Target, a HIT domain-containing protein from Gammaproteobacteria: MTKDFELHADLQRDGIVLADFPLCRLLLCNDSNYPWFIMVPRVAGVKDIYQMNWQDQQQFLNESSALSEILMQCFNGDKMNVAALGNVTPQLHIHHIVRFAADPSWPKPIWGQLPLKPYTESELAELKAKLMPMLNEVIIAS

Starting design, a 65-residue minibinder: MSIAEKEELIEEKRATIEEREEKLAKLEAGKDSIKSRYLKRYVANSIEYLKMKIEELRREIEALQ

A model of the two together, with the target as the first chain:
């Protein structure tokens, strides 16, 4: 019985839930240094992409690609960084980070570069006002 | 598994089917207004994905009966 996907407590603490795609839950990582999003496939008990069945793997890529196109348009970025790490928080979650050639960590991965900078209420409201209308055609719940 | 446990599992799967059918209907209602070719493909694939998951649930229910 895999009836209950639950978002891992670390992700619930460190992220802000924005929406559900058909498979994935979309979080905003609460670090305003970068436009940093996390896709969490709503599949109980998986740590790594290969553990999902073929249909879920294909749908993850479908959702990741749609999200990436929207994020690049929304933030006018130079490159998507897409990564699954998970050494601390083992529930499968895939980072989607909009990078700019001028961002403070370019060309390095963002981990270990800057201290976390949580969103203020006004920063979060501004981000949601810009992004959520663009997601409307691809999500099933917000 | 007891009869009561089977019935509960069947009802959970039926509730999931209803939820997925609502999500499917939302995607169907919006699909023709999408201009981006990438998003059109995404929606078409997501519709097929949801249909497959619903069918899988129906088969699981049938197997429990």
């Amino acid at each position: 019985m895999t009836k209950d996907f639950e978002l891992h407590a670390d992700l619930q603490r460190d992220g802000i839930v924005l929406a559900d795609f058909p498979l994935c839950r979309l979080l905003l990582c609460n670090d305003s240094n970068y436009p940093w999003f996390i896709m969490v496939p709503r599949v109980a008990g998986v740590k790594d992409i290969y553990q999902m069945n073929w249909q879920d793997q294909q749908q993850f890529l479908n959702e990741s690609s749609a999200l990436s196109e929207i994020l690049m348009q929304c933030f006018n970025g130079d490159k998507m960084n897409v990564a699954a790490l998970g050494n601390v928080t083992p529930q499968l979650h895939i980072h989607h980070i909009v990078r700019f050639a001028a961002d403070p960590s370019w060309p390095k991965p963002i981990w270990g570069q800057l201290p976390l900078k949580p969103y203020t209420e006004s920063e979060l409201a501004e981000l949601k006002a810009k992004l959520m209308p663009m997601l409307n055609e691809v999500i099933i719940a917000s | 598994m007891s009869i009561a446990e089977k019935e509960e599992l069947i009802e959970e799967k039926r509730a999931t089917i209803e939820e997925r059918e609502e999500k499917l209907a939302k995607l169907e209602a919006g699909k023709d207004s999408i201009k981006s070719r990438y998003l059109k493909r995404y929606v078409a694939n997501s519709i097929e994905y949801l249909k497959m998951k619903i069918e899988e649930l129906r088969r699981e229910i049938e197997a429990l009966q």

The target site combined a polar, acidic helical stretch (Q55, D56, Q59, N62, E63, A66, E69), a nonpolar loop (F21, P22, L23) and the tail around V138 and I140. Binder helix 2 lay along that stretch, while helix 1 passed target R42 and I140. All structures and binding outcomes here were computed, not measured.

## Candidate 1: E12D

Binder E12, in helix 1, grazed target K3. With E12D in place, the binder was predicted to match the incumbent, the starting design, which was retained. The shorter acid also grazed K3, suggesting that side-chain length mattered little here.

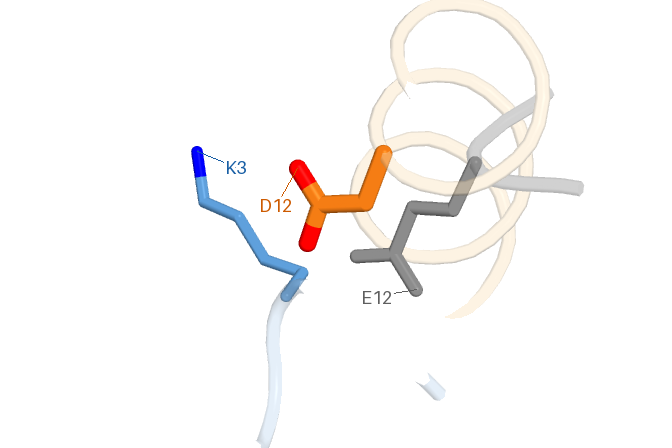
E12D beside target K3, with the old side chain gray, the new one orange and the target blue. Each close-up shows one of several predicted models, with close polar atoms joined by dashes; the text follows the consensus of the predictions, so the two can differ.

## Candidate 2: Y49Q

Binder Y49, in helix 2, rested against target P22, L23, D56 and Q59 and hydrogen-bonded to D56. Modelled binding of the Y49Q variant was severely impaired, and it was dropped. No reliable pose emerged. Glutamine could still donate a hydrogen bond, but probably could not replace the ring's broad surface.

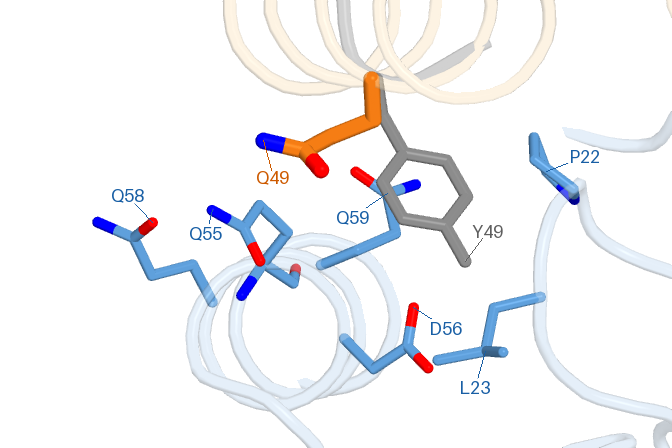
Y49Q overlaid on the incumbent's pose, with target P22, L23, D56 and Q59.

## Candidate 3: Y49N

Asparagine replaced the same tyrosine, which spanned the target's P22 loop and D56. The variant was expected to bind far less avidly than the incumbent and was discarded. Its placement was uncertain; a short amide presumably could not bridge those surfaces.

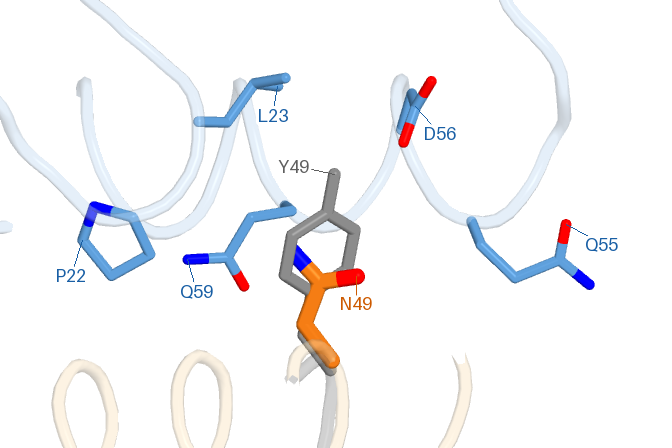
Y49N overlaid on the incumbent's pose, with target P22, L23, D56 and Q59.

## Candidate 4: Y38R

Binder Y38, in helix 2, leaned on target E69. For Y38R, the predicted binding verdict was neutral, so the incumbent stayed. Arginine kept the packing and added a salt bridge to E69, whose benefit may have been offset by the cost of stripping water from both charges.

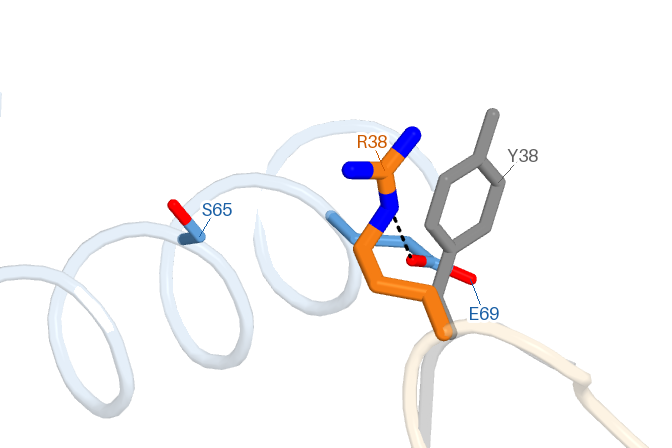
Y38R with target S65 and E69.

## Candidate 5: N45H+S46H

In binder helix 2, N45 lay against target N62, and S46 hydrogen-bonded to target Q59 and N62. With N45H+S46H in place, the binder was predicted to fall far short of the incumbent and was rejected. No dependable pose was found. The rings may have crowded a close polar contact, though neither replacement was tested alone.

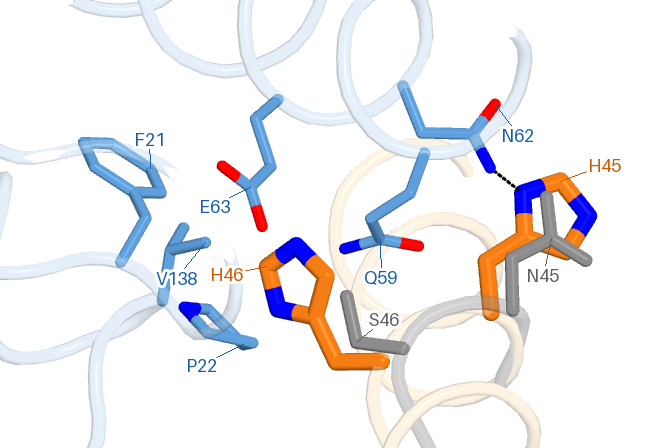
N45H+S46H with target residues including Q59, N62 and E63.

## Candidate 6: Y42S

Binder Y42, in helix 2, nestled among target F21, N62, E63, A66 and V138. Its hydroxyl hydrogen-bonded to the V138 backbone, and its own backbone to N62. Computed binding of Y42S was greatly impaired, so tyrosine stayed.

Serine kept the backbone bond and added a side-chain bond to N62, but lost the ring's contacts. Binder V43 met target V138, and binder R20 no longer sat near target R42. The lost packing probably outweighed these adjustments in this design.

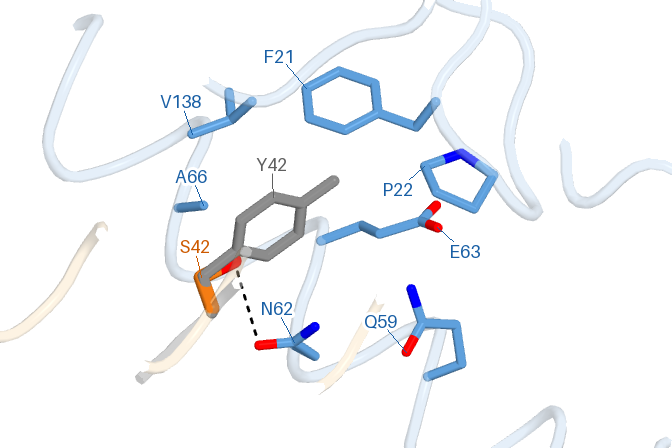
Y42S with target F21, N62, E63, A66 and V138.

## Candidate 7: E12G

Glycine replaced binder E12, which only brushed target K3. The variant was expected to bind about as well as the incumbent and was not adopted. G12 had no lasting target contact, again suggesting that this position contributed little.

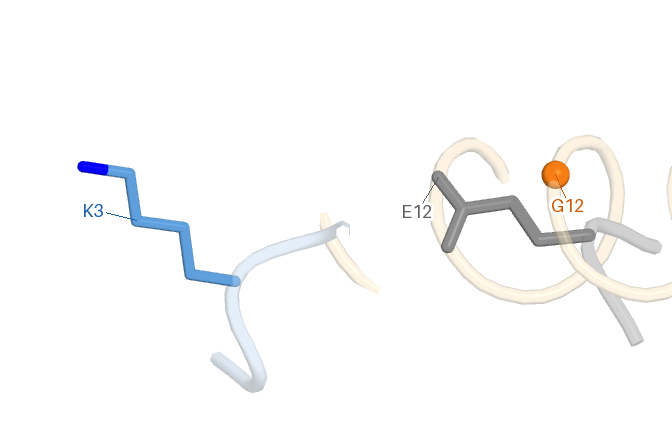
E12G with target K3.

## Candidate 8: Y49S

Serine replaced binder Y49, the ring lying on target P22, L23, D56 and Q59. The computed binding verdict was strongly unfavorable, and Y49 was retained. The variant could not be placed reliably. A hydroxyl without tyrosine's reach and bulk was apparently insufficient.

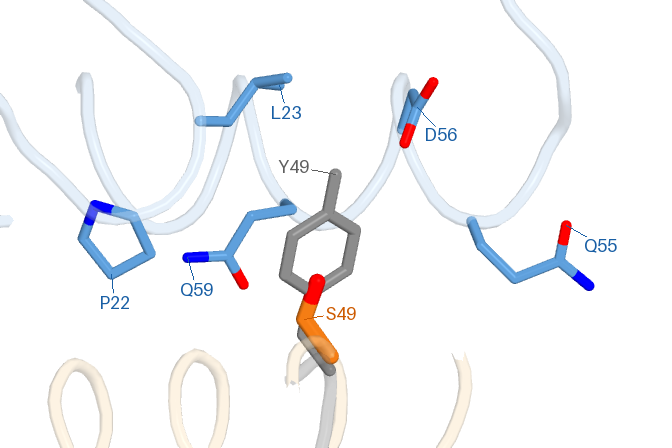
Y49S overlaid on the incumbent's pose, with target P22, L23, D56 and Q59.

## Candidate 9: N45P+Y49A

Binder N45 touched target N62, one helical turn from where binder Y49 bonded to target D56. With N45P+Y49A in place, the binder was predicted to underperform the incumbent by a wide margin and was dropped. Its pose was unresolved. Proline may have distorted helix 2 and alanine removed the ring, but the effects could not be separated.

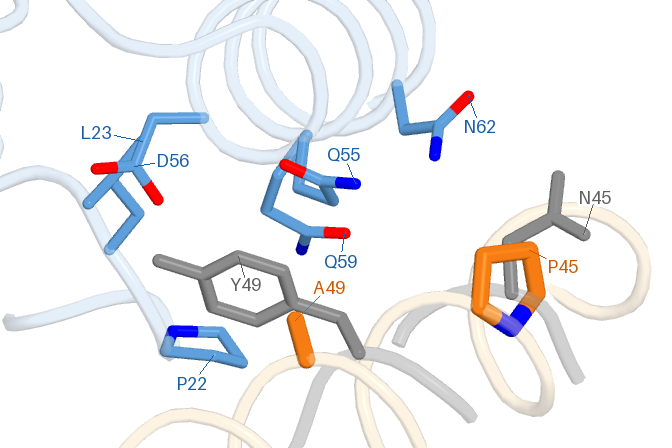
N45P+Y49A with target P22, L23, D56, Q59 and N62.

## Candidate 10: K23F+Y49K

Binder K23, in helix 1, touched target I140 near the like-charged target R42, while binder Y49 bonded to target D56. Modelled binding of K23F+Y49K was heavily impaired, and neither replacement was kept. No trustworthy pose emerged. Given the earlier Y49 results, losing the ring could have sufficed, leaving the effect of F23 unknown.

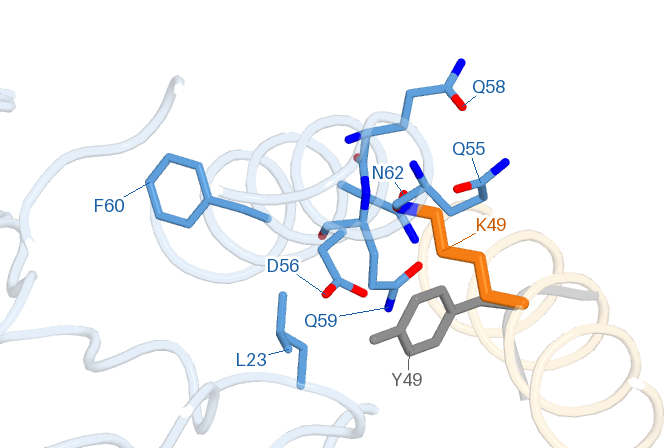
Y49K overlaid on the incumbent's pose, with target L23, Q55, D56 and Q59.

## Candidate 11: R20T+S33G

In binder helix 1, R20 sat close to target R42, and S33 had no lasting target contact. The R20T+S33G variant was expected to bind more avidly and became the incumbent.

T20 made no stable contact, G33 brushed target E137, and binder N45 came off target N62. Relief of charge repulsion was one plausible cause, and glycine easing the turn out of helix 1 was another; neither was isolated.

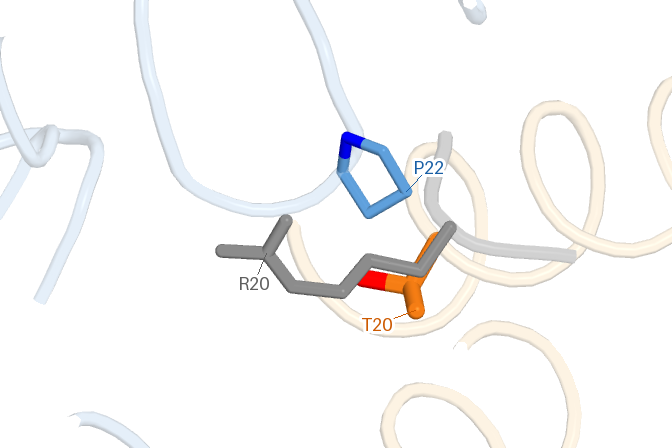
R20T with target P22.

## Candidate 12: Y42Q

Glutamine replaced binder Y42, whose ring reached from target N62 and A66 to F21 and V138. The predicted binding verdict was unfavorable, and the incumbent stood.

Q42 kept the backbone bond to N62 and packed against N62 and A66 only. Binder V43 took over from L39 against target V138, and binder K26 bonded to the target N136 backbone. A flexible polar side chain probably suited this partly nonpolar patch less well.

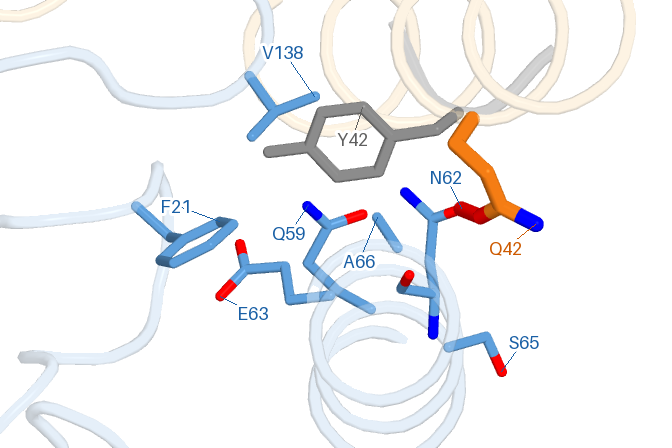
Y42Q with target F21, N62, A66 and V138.

## Candidate 13: L27F+S46E

Binder L27, in helix 1, rested on target I140, and binder S46 hydrogen-bonded to target Q59 and N62. With L27F+S46E in place, the binder was predicted to trail the incumbent badly and was discarded. Its pose was uncertain. As in candidate 5, a larger residue at position 46 may not have fitted, though F27 could also have contributed.

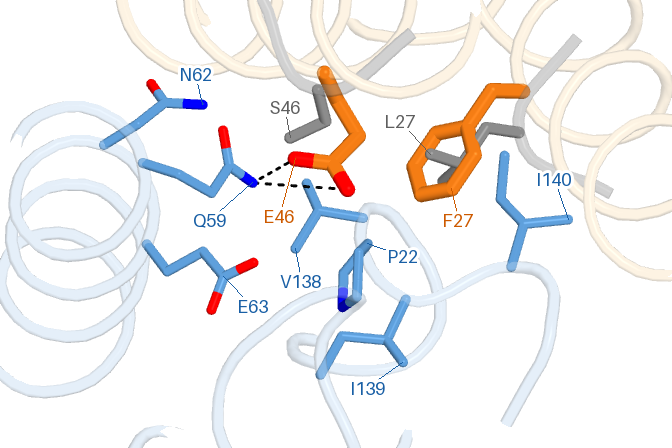
L27F+S46E with target Q59, N62, E63 and I140.

## Candidate 14: K23M

Binder K23 still lay on target I140 with its charge near target R42. Computed binding of K23M was improved, making it the incumbent.

Methionine packed against target M1 and I140. Binder E12 settled onto target K3, while binder L39 left target A66 and binder Y49 left target L23. An uncharged chain of similar length likely preserved lysine's nonpolar contact without the repulsion.

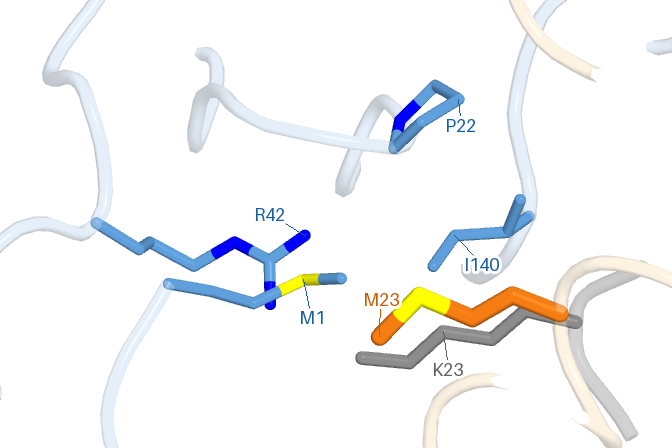
K23M with target M1, P22, R42 and I140.

## Candidate 15: T16D

Binder T16, in helix 1, skimmed target K3. The T16D variant was expected to bind about as well as the incumbent, which was retained. Despite its complementary charge, aspartate formed no persistent contact, perhaps because the target's N-terminus was mobile.

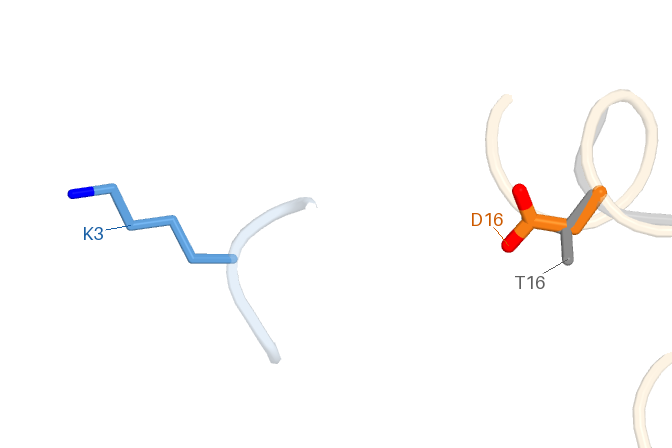
T16D with target K3.

## Candidate 16: T16D+E19F

Binder T16 lightly touched target K3, while binder E19, one turn along, had no regular target partner. For T16D+E19F, the modelled binding verdict was neutral, and neither was carried forward. D16 grazed target M1 and T2, F19 lay on M1, and binder M23 reached target P22. These peripheral contacts apparently added little.

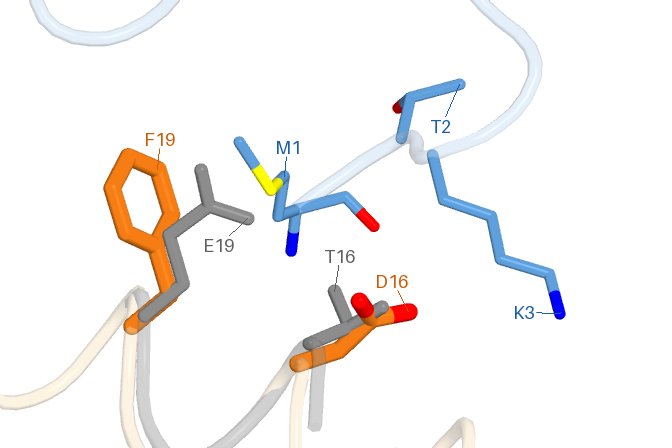
T16D+E19F with target M1, T2 and K3.

## Candidate 17: Y38G

Binder Y38 still leaned on target E69 near the start of helix 2. With Y38G in place, the binder was predicted to outperform the incumbent and succeeded it.

G38 scarcely met E69, but binder S36 now hydrogen-bonded to it. Binder L39 regained target A66, and binder K26 bonded to the target N136 backbone. Removing bulk, which Y38R had not done, may have let these neighbors settle closer.

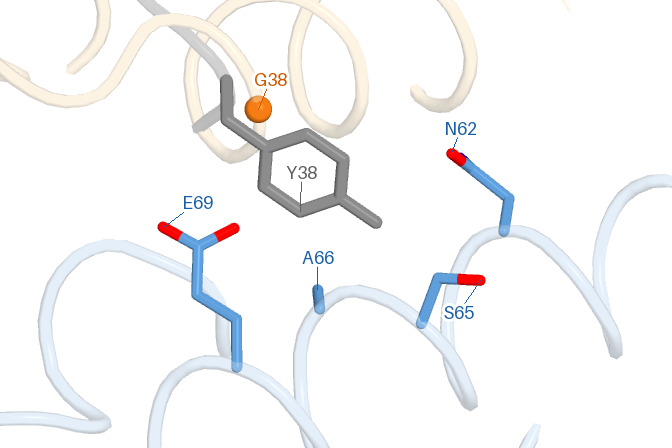
Y38G with target N62, S65, A66 and E69.

## Candidate 18: Y42T

Binder Y42 still contacted target F21, N62, E63, A66 and V138. Predicted binding of Y42T was essentially unchanged, and the incumbent stayed.

T42 kept the backbone bond to N62 and packed against N62 and A66. Binder V43 met target V138, and binder N45 hydrogen-bonded to target N62. Glutamine had made similar contacts yet fared worse, so contacts did not fully explain the result. Threonine's compact branched shape or the intervening replacements may have helped.

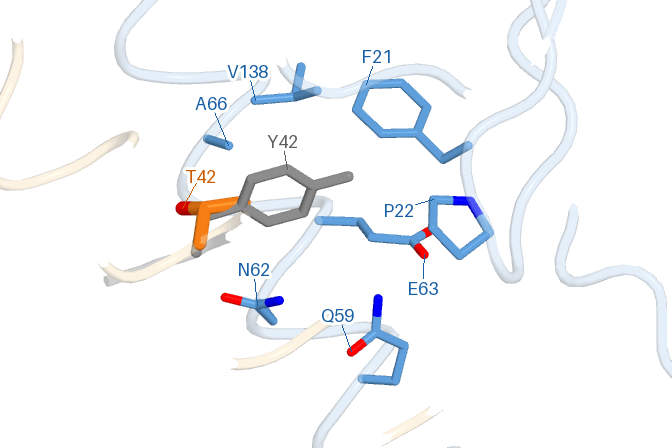
Y42T with target F21, N62, A66 and V138.

## The resulting design

The best design carried R20T+K23M+S33G+Y38G and was predicted to bind far better than the start: MSIAEKEELIEEKRATIEETEEMLAKLEAGKDGIKSRGLKRYVANSIEYLKMKIEELRREIEALQ

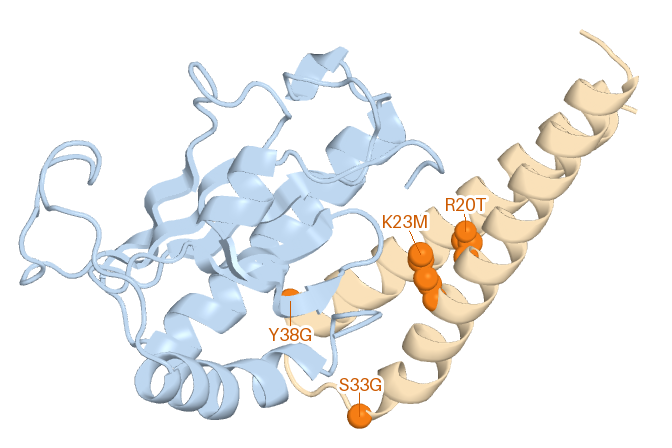
The final complex, with the target pale blue, the binder pale orange and the replaced side chains as orange spheres.

The predictions favored an interface carried by binder helix 2. Position 49 called for tyrosine, packing along target Q55, D56 and Q59 and bonding to D56, which also formed a salt bridge with binder K53. Position 42 favored some nonpolar surface: tyrosine reached target F21 and V138, and threonine matched it in the final background. Serine suited position 46, although its alternatives were tested only in pairs. Glycine was preferred at 38, with binder S36 and L39 engaging target E69.

On binder helix 1, the predictions favored methionine at 23 against target M1 and I140, and T20 together with G33. The replacements at 12, 16 and 19 made little difference. The features to avoid were positive charge near target R42, serine or an amide at binder positions 42 and 49 and, more tentatively, bulk at 46 or proline within helix 2.